# Minibinder design review: the SNAI lectin domain

A loop cysteine marks this site on the ricin B-type lectin domain of SNAI, a ribosome-inactivating protein from Sambucus nigra. Near it lie leucines, a tryptophan, a tyrosine and an arginine.

Target sequence: VEVTRRISGWDGLCVDVRYGHYIDGNPVQLRPCGNECNQLWTFRTDGTIRWLGKCLTASSSVMIYDCNTVPPEATKWVVSIDGTITNPHSGLVLTAPQAAEGTALSLENNIHAARQGWTVG

Starting 63-residue minibinder: SWADVYQALDDPKYEEQREFFAKILSSAGGKQTSEQIEKGLKLFREQGAPELEALLTKAVAEE

The predicted pose of the binder on its target:
């Protein structure tokens, strides 16, 4: 079943759509948890993770895009028991480069660092 | 809850509501004001989305 949850990570910060802008290419960042509008992600059975229907997308950095405007493989994620969120095509994992509010998320090789560990909801 | 509102908005049948909802409730950033909530409720009512209207009402009441 599909669920809609916050994604929290390093230092308890949440995965957040920067400024809540409904714009393709808008960055995804870390923010203090609690913003209802920007931090609720729907985990679909097709492997996508969506905010208001736009897809979490593995590009030069992690952004939102209309799911139909990017290669399908860039929108697929696997949430694992070890806390990683992996883009299978690239083999890279969702990563917080810094434990700082406003830090844009990246994709990096999995080294099992705390900055690569996420809790869904 | 707000999760229920966002879950419902993920349904493709509400695609038109997503953009307007984001502009009304998300574009200001931070917590939603009473004015933003009333605009969202009015949007859902006028567009014939009573399920979304009910969910938003419930989410606000639960805060």
């Amino acid at each position: 079943v599909e669920v809609t949850r916050r994604i929290s990570g390093w230092d308890g910060l949440c995965v957040d759509v920067r400024y809540g802008h409904y714009i393709d290419g808008n960055p995804v960042q870390l923010r203090p948890c609690g913003n209802e509008c920007n931090q609720l992600w729907t985990f679909r059975t097709d492997g996508t993770i969506r905010w208001l229907g736009k897809c979490l997308t593995a590009s030069s950095s992690v952004m939102i895009y209309d799911c139909n405007t990017v290669p399908p493989e860039a929108t697929k994620w696997v949430v694992s028991i070890d806390g990683t969120i992996t883009n299978p095509h690239s083999g890279l994992v969702l990563t917080a480069p810094q434990a700082a509010e406003g830090t844009a998320l990246s994709l990096e090789n999995n080294i099992h660092a705390a900055r690569q560990g996420w809790t869904v909801g | 809850s707000w999760a229920d509102v966002y879950q419902a908005l993920d349904d493709p049948k509400y695609e038109e509501q997503r953009e307007f909802f984001a502009k009304i409730l998300s574009s200001a950033g931070g917590k939603q004001t009473s004015e933003q909530i009333e605009k969202g409720l009015k949007l859902f009512r006028e567009q014939g989305a009573p399920e979304l209207e009910a969910l938003l009402t419930k989410a606000v009441a639960e805060e």

All structures and binding effects here are computed, and none has been tested experimentally. Each mutant is made from the best design so far.

## The helical face and its scaffold

Were the binder to take on Tyr6 to Pro, Leu25 to Ile and Gln32 to Glu, the predicted result would be a large loss of binding. Binder Tyr6 lies against target Cys37, Leu40, Trp51 and Leu52 and hydrogen-bonds to the Cys37 backbone. The mutant cannot be placed reliably; proline may disrupt helix 1, though its effect is not isolated.

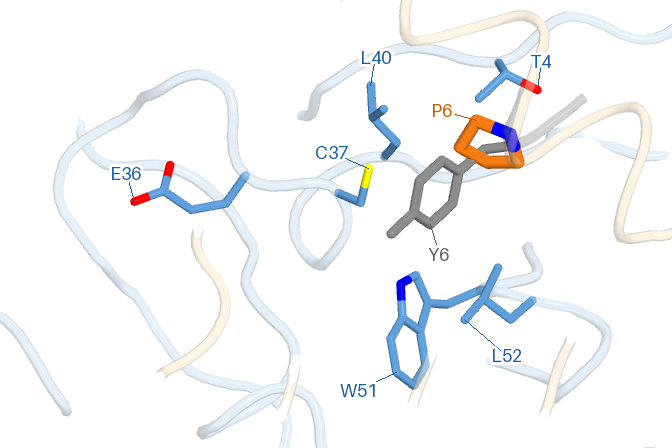
Tyr6 to Pro, old side chain gray and new orange, with target residues including Cys37, Leu40 and Trp51 in blue. In every panel, a dashed line is a polar contact in that particular model; the description keeps to bonds found in a majority of the models.

Swapped into the starting design, Arg45 to Glu impairs modelled binding. Neither side chain keeps contact with the target from helix 3, so there is no direct explanation for binder Tyr6 losing its hydrogen bond.

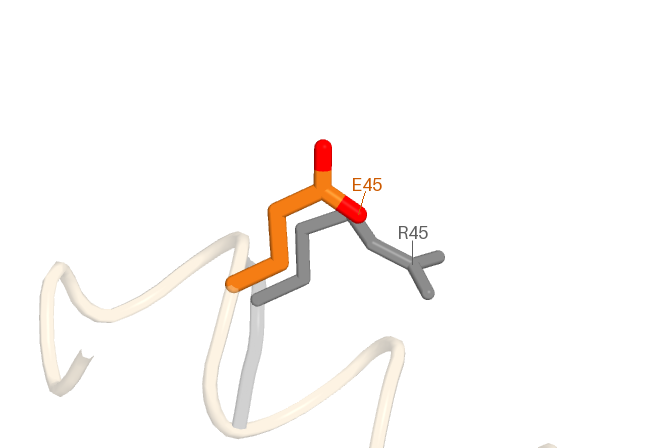
Arg45 to Glu, with no target residue close enough to draw.

Should Ala3 to Arg, Arg18 to Glu, Glu19 to Asp and Ala22 to Gln be adopted, the target is expected to be held far more weakly. Originally, binder Ala3 meets target Thr4, and the others meet target Tyr22. No dependable pose emerges; crowding at the former alanines or the charge reversal could be responsible.

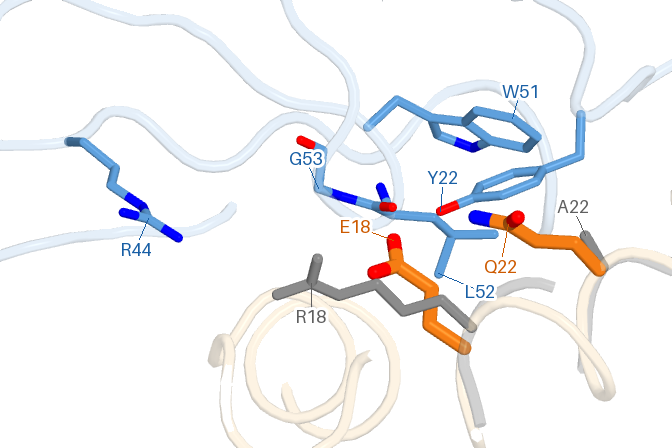
Ala22 to Gln and Arg18 to Glu, overlaid on the earlier pose by target Tyr22 and Arg44.

Tyr6 to Lys, Ala22 to Glu and Gly30 to Asn are flagged for a large predicted affinity loss. The binder's placement becomes uncertain, plausibly because charges replace side chains that rested on the target's leucines and aromatic rings.

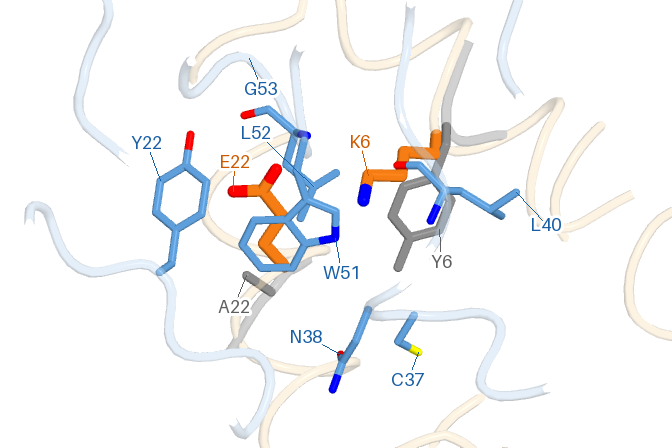
Tyr6 to Lys and Ala22 to Glu, overlaid on the earlier pose by target Tyr22, Leu40 and Trp51.

Ser34 to Lys seems to hurt computed binding. Neither residue engages the target steadily. Binder Trp2 leaves target Glu36 and binder Tyr6 loses its hydrogen bond, for reasons that are unclear.

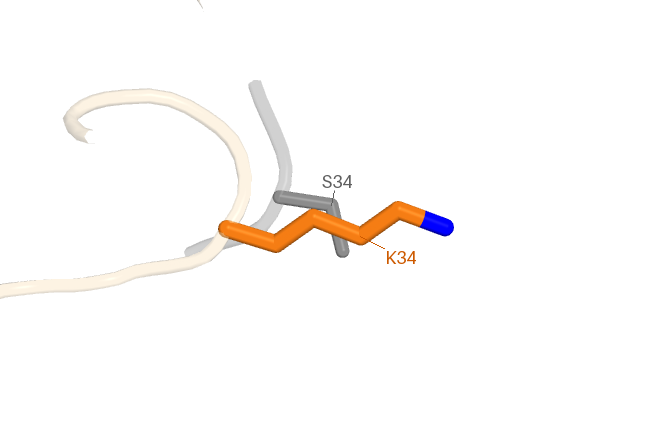
Ser34 to Lys, with no target residue within drawing range.

Were the binder to take on Trp2 to His, Tyr6 to Gln, Leu9 to Phe and Ser26 to Asn, predicted binding would fall sharply. The original residues reach target Glu36, the leucine patch and Gly20. The mutant finds no convincing pose, perhaps partly because glutamine offers less nonpolar surface than tyrosine.

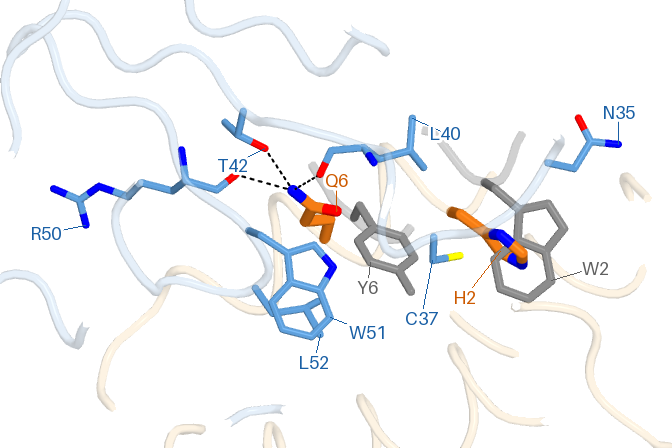
Tyr6 to Gln and Trp2 to His near target Cys37, Leu40 and Trp51.

Introduced together, Leu9 to Lys, Glu19 to Pro and Gln32 to Tyr severely impair modelled binding. The old side chains touch target Leu52, Tyr22 and Cys37 respectively, and the new ones cannot be located with confidence. Proline may distort helix 2, and lysine is a poor partner for leucine.

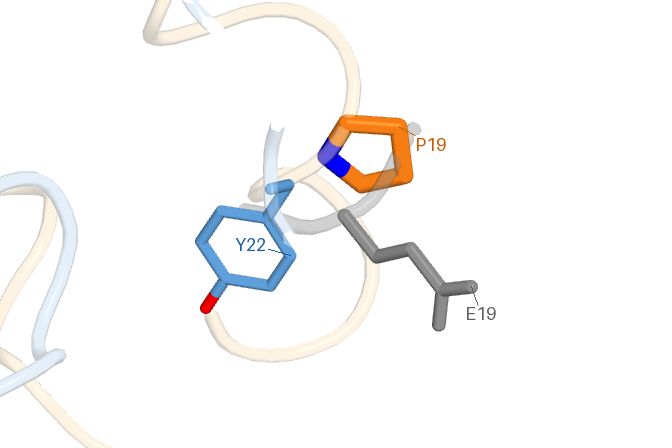
Glu19 to Pro, overlaid on the earlier pose beside target Tyr22.

## Around target Cys37

Should Tyr6 to Ile be adopted, the target is predicted to be held more tightly. Isoleucine gives up the hydrogen bond and target Trp51, but keeps Cys37, Leu40 and Leu52 and adds Thr4. Binder Trp2 shifts onto target Cys37, and binder Gln32 hydrogen-bonds to the target backbone at Asn35 and Cys37. A compact hydrophobic side chain may let its neighbours settle closer. This mutation is carried forward.

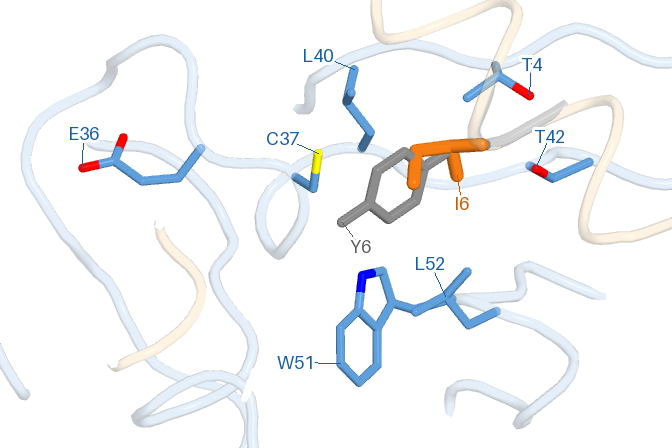
Tyr6 to Ile among target Thr4, Cys37, Leu40 and Leu52.

Leu25 to Ile is flagged as roughly neutral for predicted affinity. Both isomers rest against target Cys37, apparently doing the same job, and leucine stays.

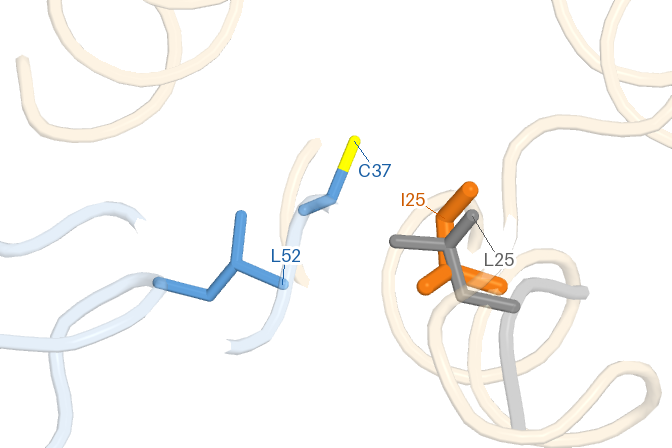
Leu25 to Ile with target Cys37 and Leu52.

Gln32 to His seems to hurt modelled binding. Histidine keeps the hydrogen bond to the backbone of target Asn35 but loses the one to Cys37. Despite gains elsewhere, glutamine's flexible amide probably fits this loop better than a ring.

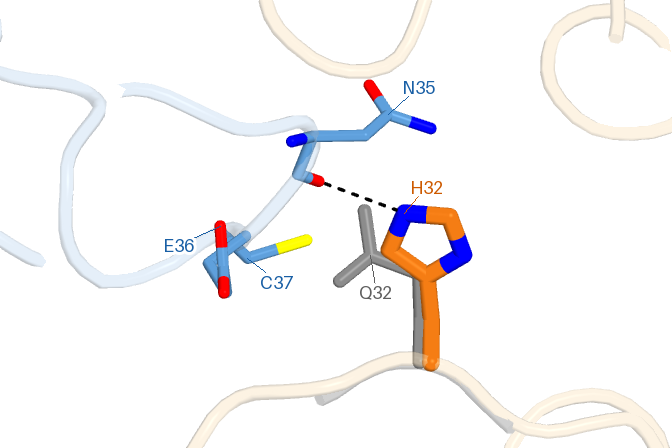
Gln32 to His beside target Asn35, Glu36 and Cys37.

Were the binder to take on Leu25 to Ile, Ala28 to Gly, Thr33 to Gly and Gly48 to Asp, predicted binding would improve. Of these, only position 25 steadily touches the target, still at Cys37. Binder Lys31 and Gln32 gain packing against target Glu36 and Cys37 respectively, so the glycines may let the binder's loop adjust. No single mutation can be credited, and all are kept.

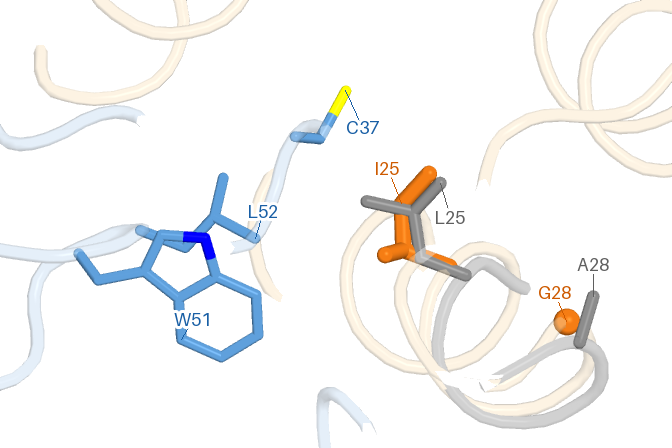
Leu25 to Ile and Ala28 to Gly with target Cys37, Trp51 and Leu52.

Swapped into the best design so far, Ile25 to Val, Gly30 to Val and Glu63 to Asn impair computed binding. Binder position 25 moves from target Cys37 to Asn38, while position 63 still bonds to target Asn35. Binder Lys31 loses its packing, and Ser26 and Gln32 lose hydrogen bonds, possibly because valine at 30 strains the loop.

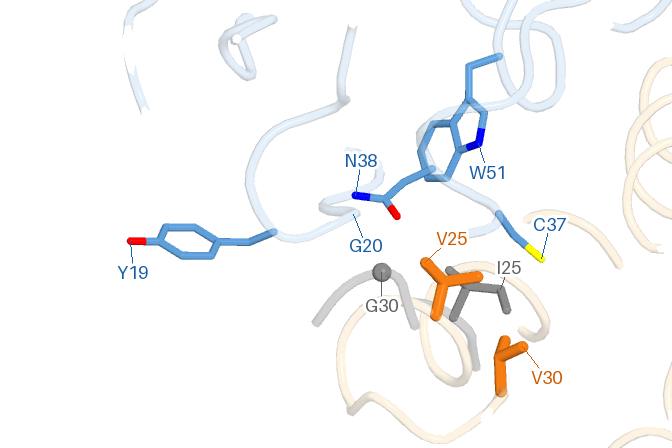
Ile25 to Val and Gly30 to Val near target Gly20, Cys37 and Asn38.

## The target's strands and Leu52

Should Asp10 to Glu be adopted, the target is expected to be held about equally tightly. Either acid touches target Thr42 and forms a salt bridge with Arg44. Glutamate also reaches the target backbone at Leu52 and Gly53 without evident benefit, so aspartate stays.

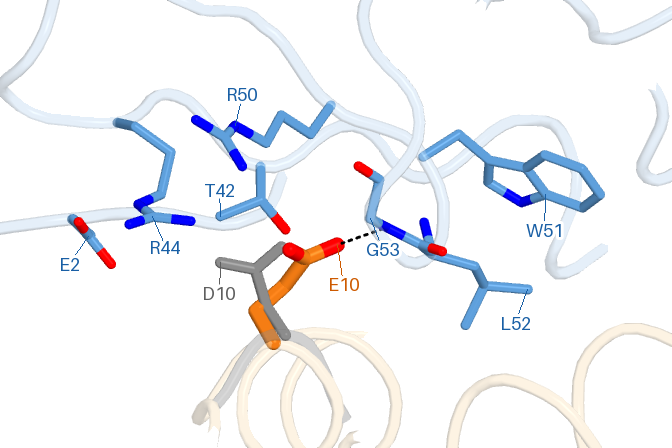
Asp10 to Glu with target Thr42, Arg44, Leu52 and Gly53.

Gln7 to His, Leu9 to Tyr and Lys31 to Asn draw a flag for a large computed affinity loss. Histidine still bonds to the side chain of target Thr4 but loses glutamine's bond to its backbone. Tyrosine stays on target Leu52, while asparagine only grazes target Glu36. These disturbances may add up.

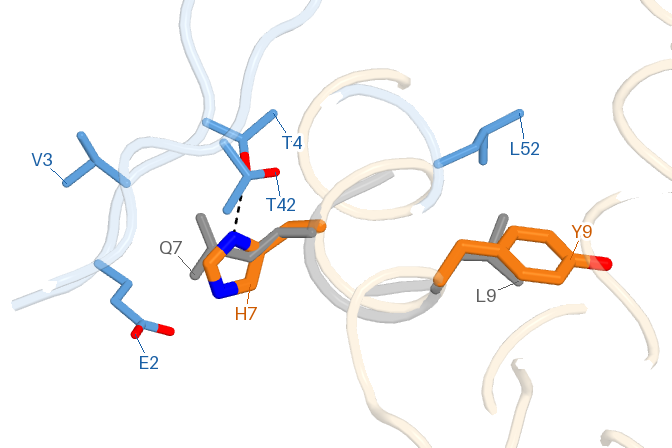
Gln7 to His and Leu9 to Tyr near target Val3, Thr4 and Leu52.

Phe21 to Val, Ser34 to Lys and Ala54 to Lys together seem to help predicted binding. Valine sits against target Leu52, which phenylalanine only brushed, and neither lysine makes lasting contact. Binder Gly30 gains a backbone-to-backbone hydrogen bond with target Cys37, although binder Ile6 leaves target Leu52. The smaller valine may reseat helix 2, but it is not tested alone. All are carried forward, including Lys34, which was unfavorable by itself in the starting design.

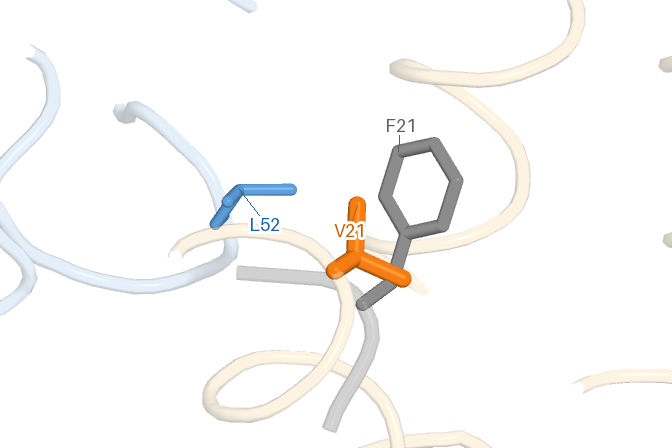
Phe21 to Val beside target Leu52.

## The binder loop facing target Asn35 to Cys37

Were the binder to take on Gly30 to His, the modelled result would be a large loss of binding. Histidine lies against target Glu36 and Cys37, but glycine's backbone hydrogen bond disappears and binder Val21 leaves target Leu52. This close approach probably leaves little room for a side chain.

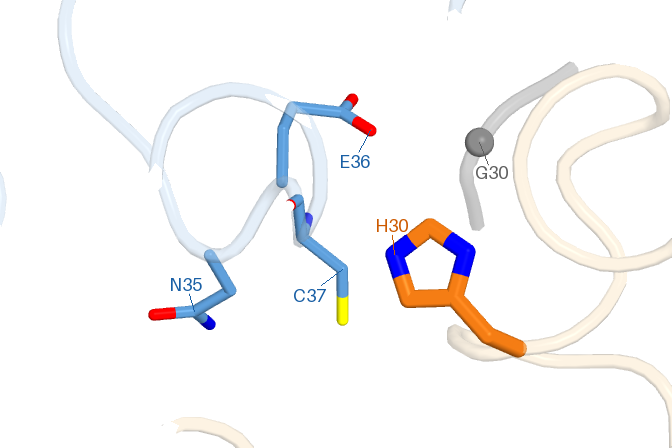
Gly30 to His by target Asn35, Glu36 and Cys37, with the old binder overlaid on the new pose.

Swapped into the best design so far, Leu9 to Phe, Ile25 to Val, Lys31 to Arg and Glu63 to Asp greatly impair predicted binding. Valine keeps target Cys37 but loses Asn38, phenylalanine hardly reaches target Leu52, and arginine and aspartate make no stable contact. Binder Gly30 and Gln32 also lose hydrogen bonds to the target backbone, suggesting that even conservative mutations can together unseat the loop.

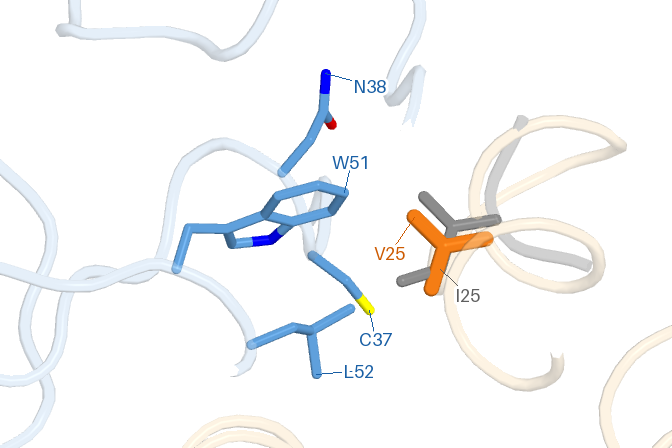
Ile25 to Val with target Cys37, Asn38, Trp51 and Leu52.

## The whole interface

The best design overall combines Tyr6 to Ile, Phe21 to Val, Leu25 to Ile, Ala28 to Gly, Thr33 to Gly, Ser34 to Lys, Gly48 to Asp and Ala54 to Lys. It is predicted to bind far better than the start, with a confidently modelled interface.

Final sequence: SWADVIQALDDPKYEEQREFVAKIISSGGGKQGKEQIEKGLKLFREQDAPELEKLLTKAVAEE

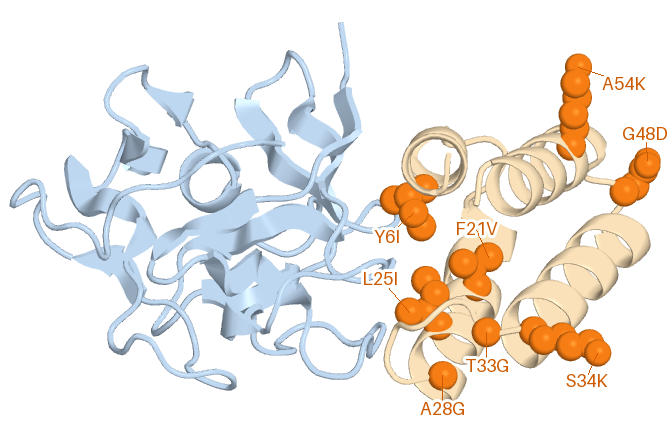
The final complex, target pale blue and binder pale orange, with side chains changed from the start as orange spheres.

The predictions favor aliphatic side chains at the centre of the binder's face: Ile6 against target Thr4, Cys37 and Leu40, Leu9 and Val21 against target Leu52, and Ile25 against target Cys37 and Asn38. Around these, they favor a glutamine at 7 bonding to target Thr4 and either acid at 10 pairing with target Arg44. In the binder's loop, they favor Gly30 and Gln32 for hydrogen bonds to the target backbone, with Lys31 against target Glu36.

The clearest mutations to avoid are histidines at binder positions 30 and 32. Helical prolines, lysine or glutamine at 6, aromatic or charged residues at 9, larger residues at 22 and valine at 25 also accompany predicted losses, though each appears only alongside other mutations.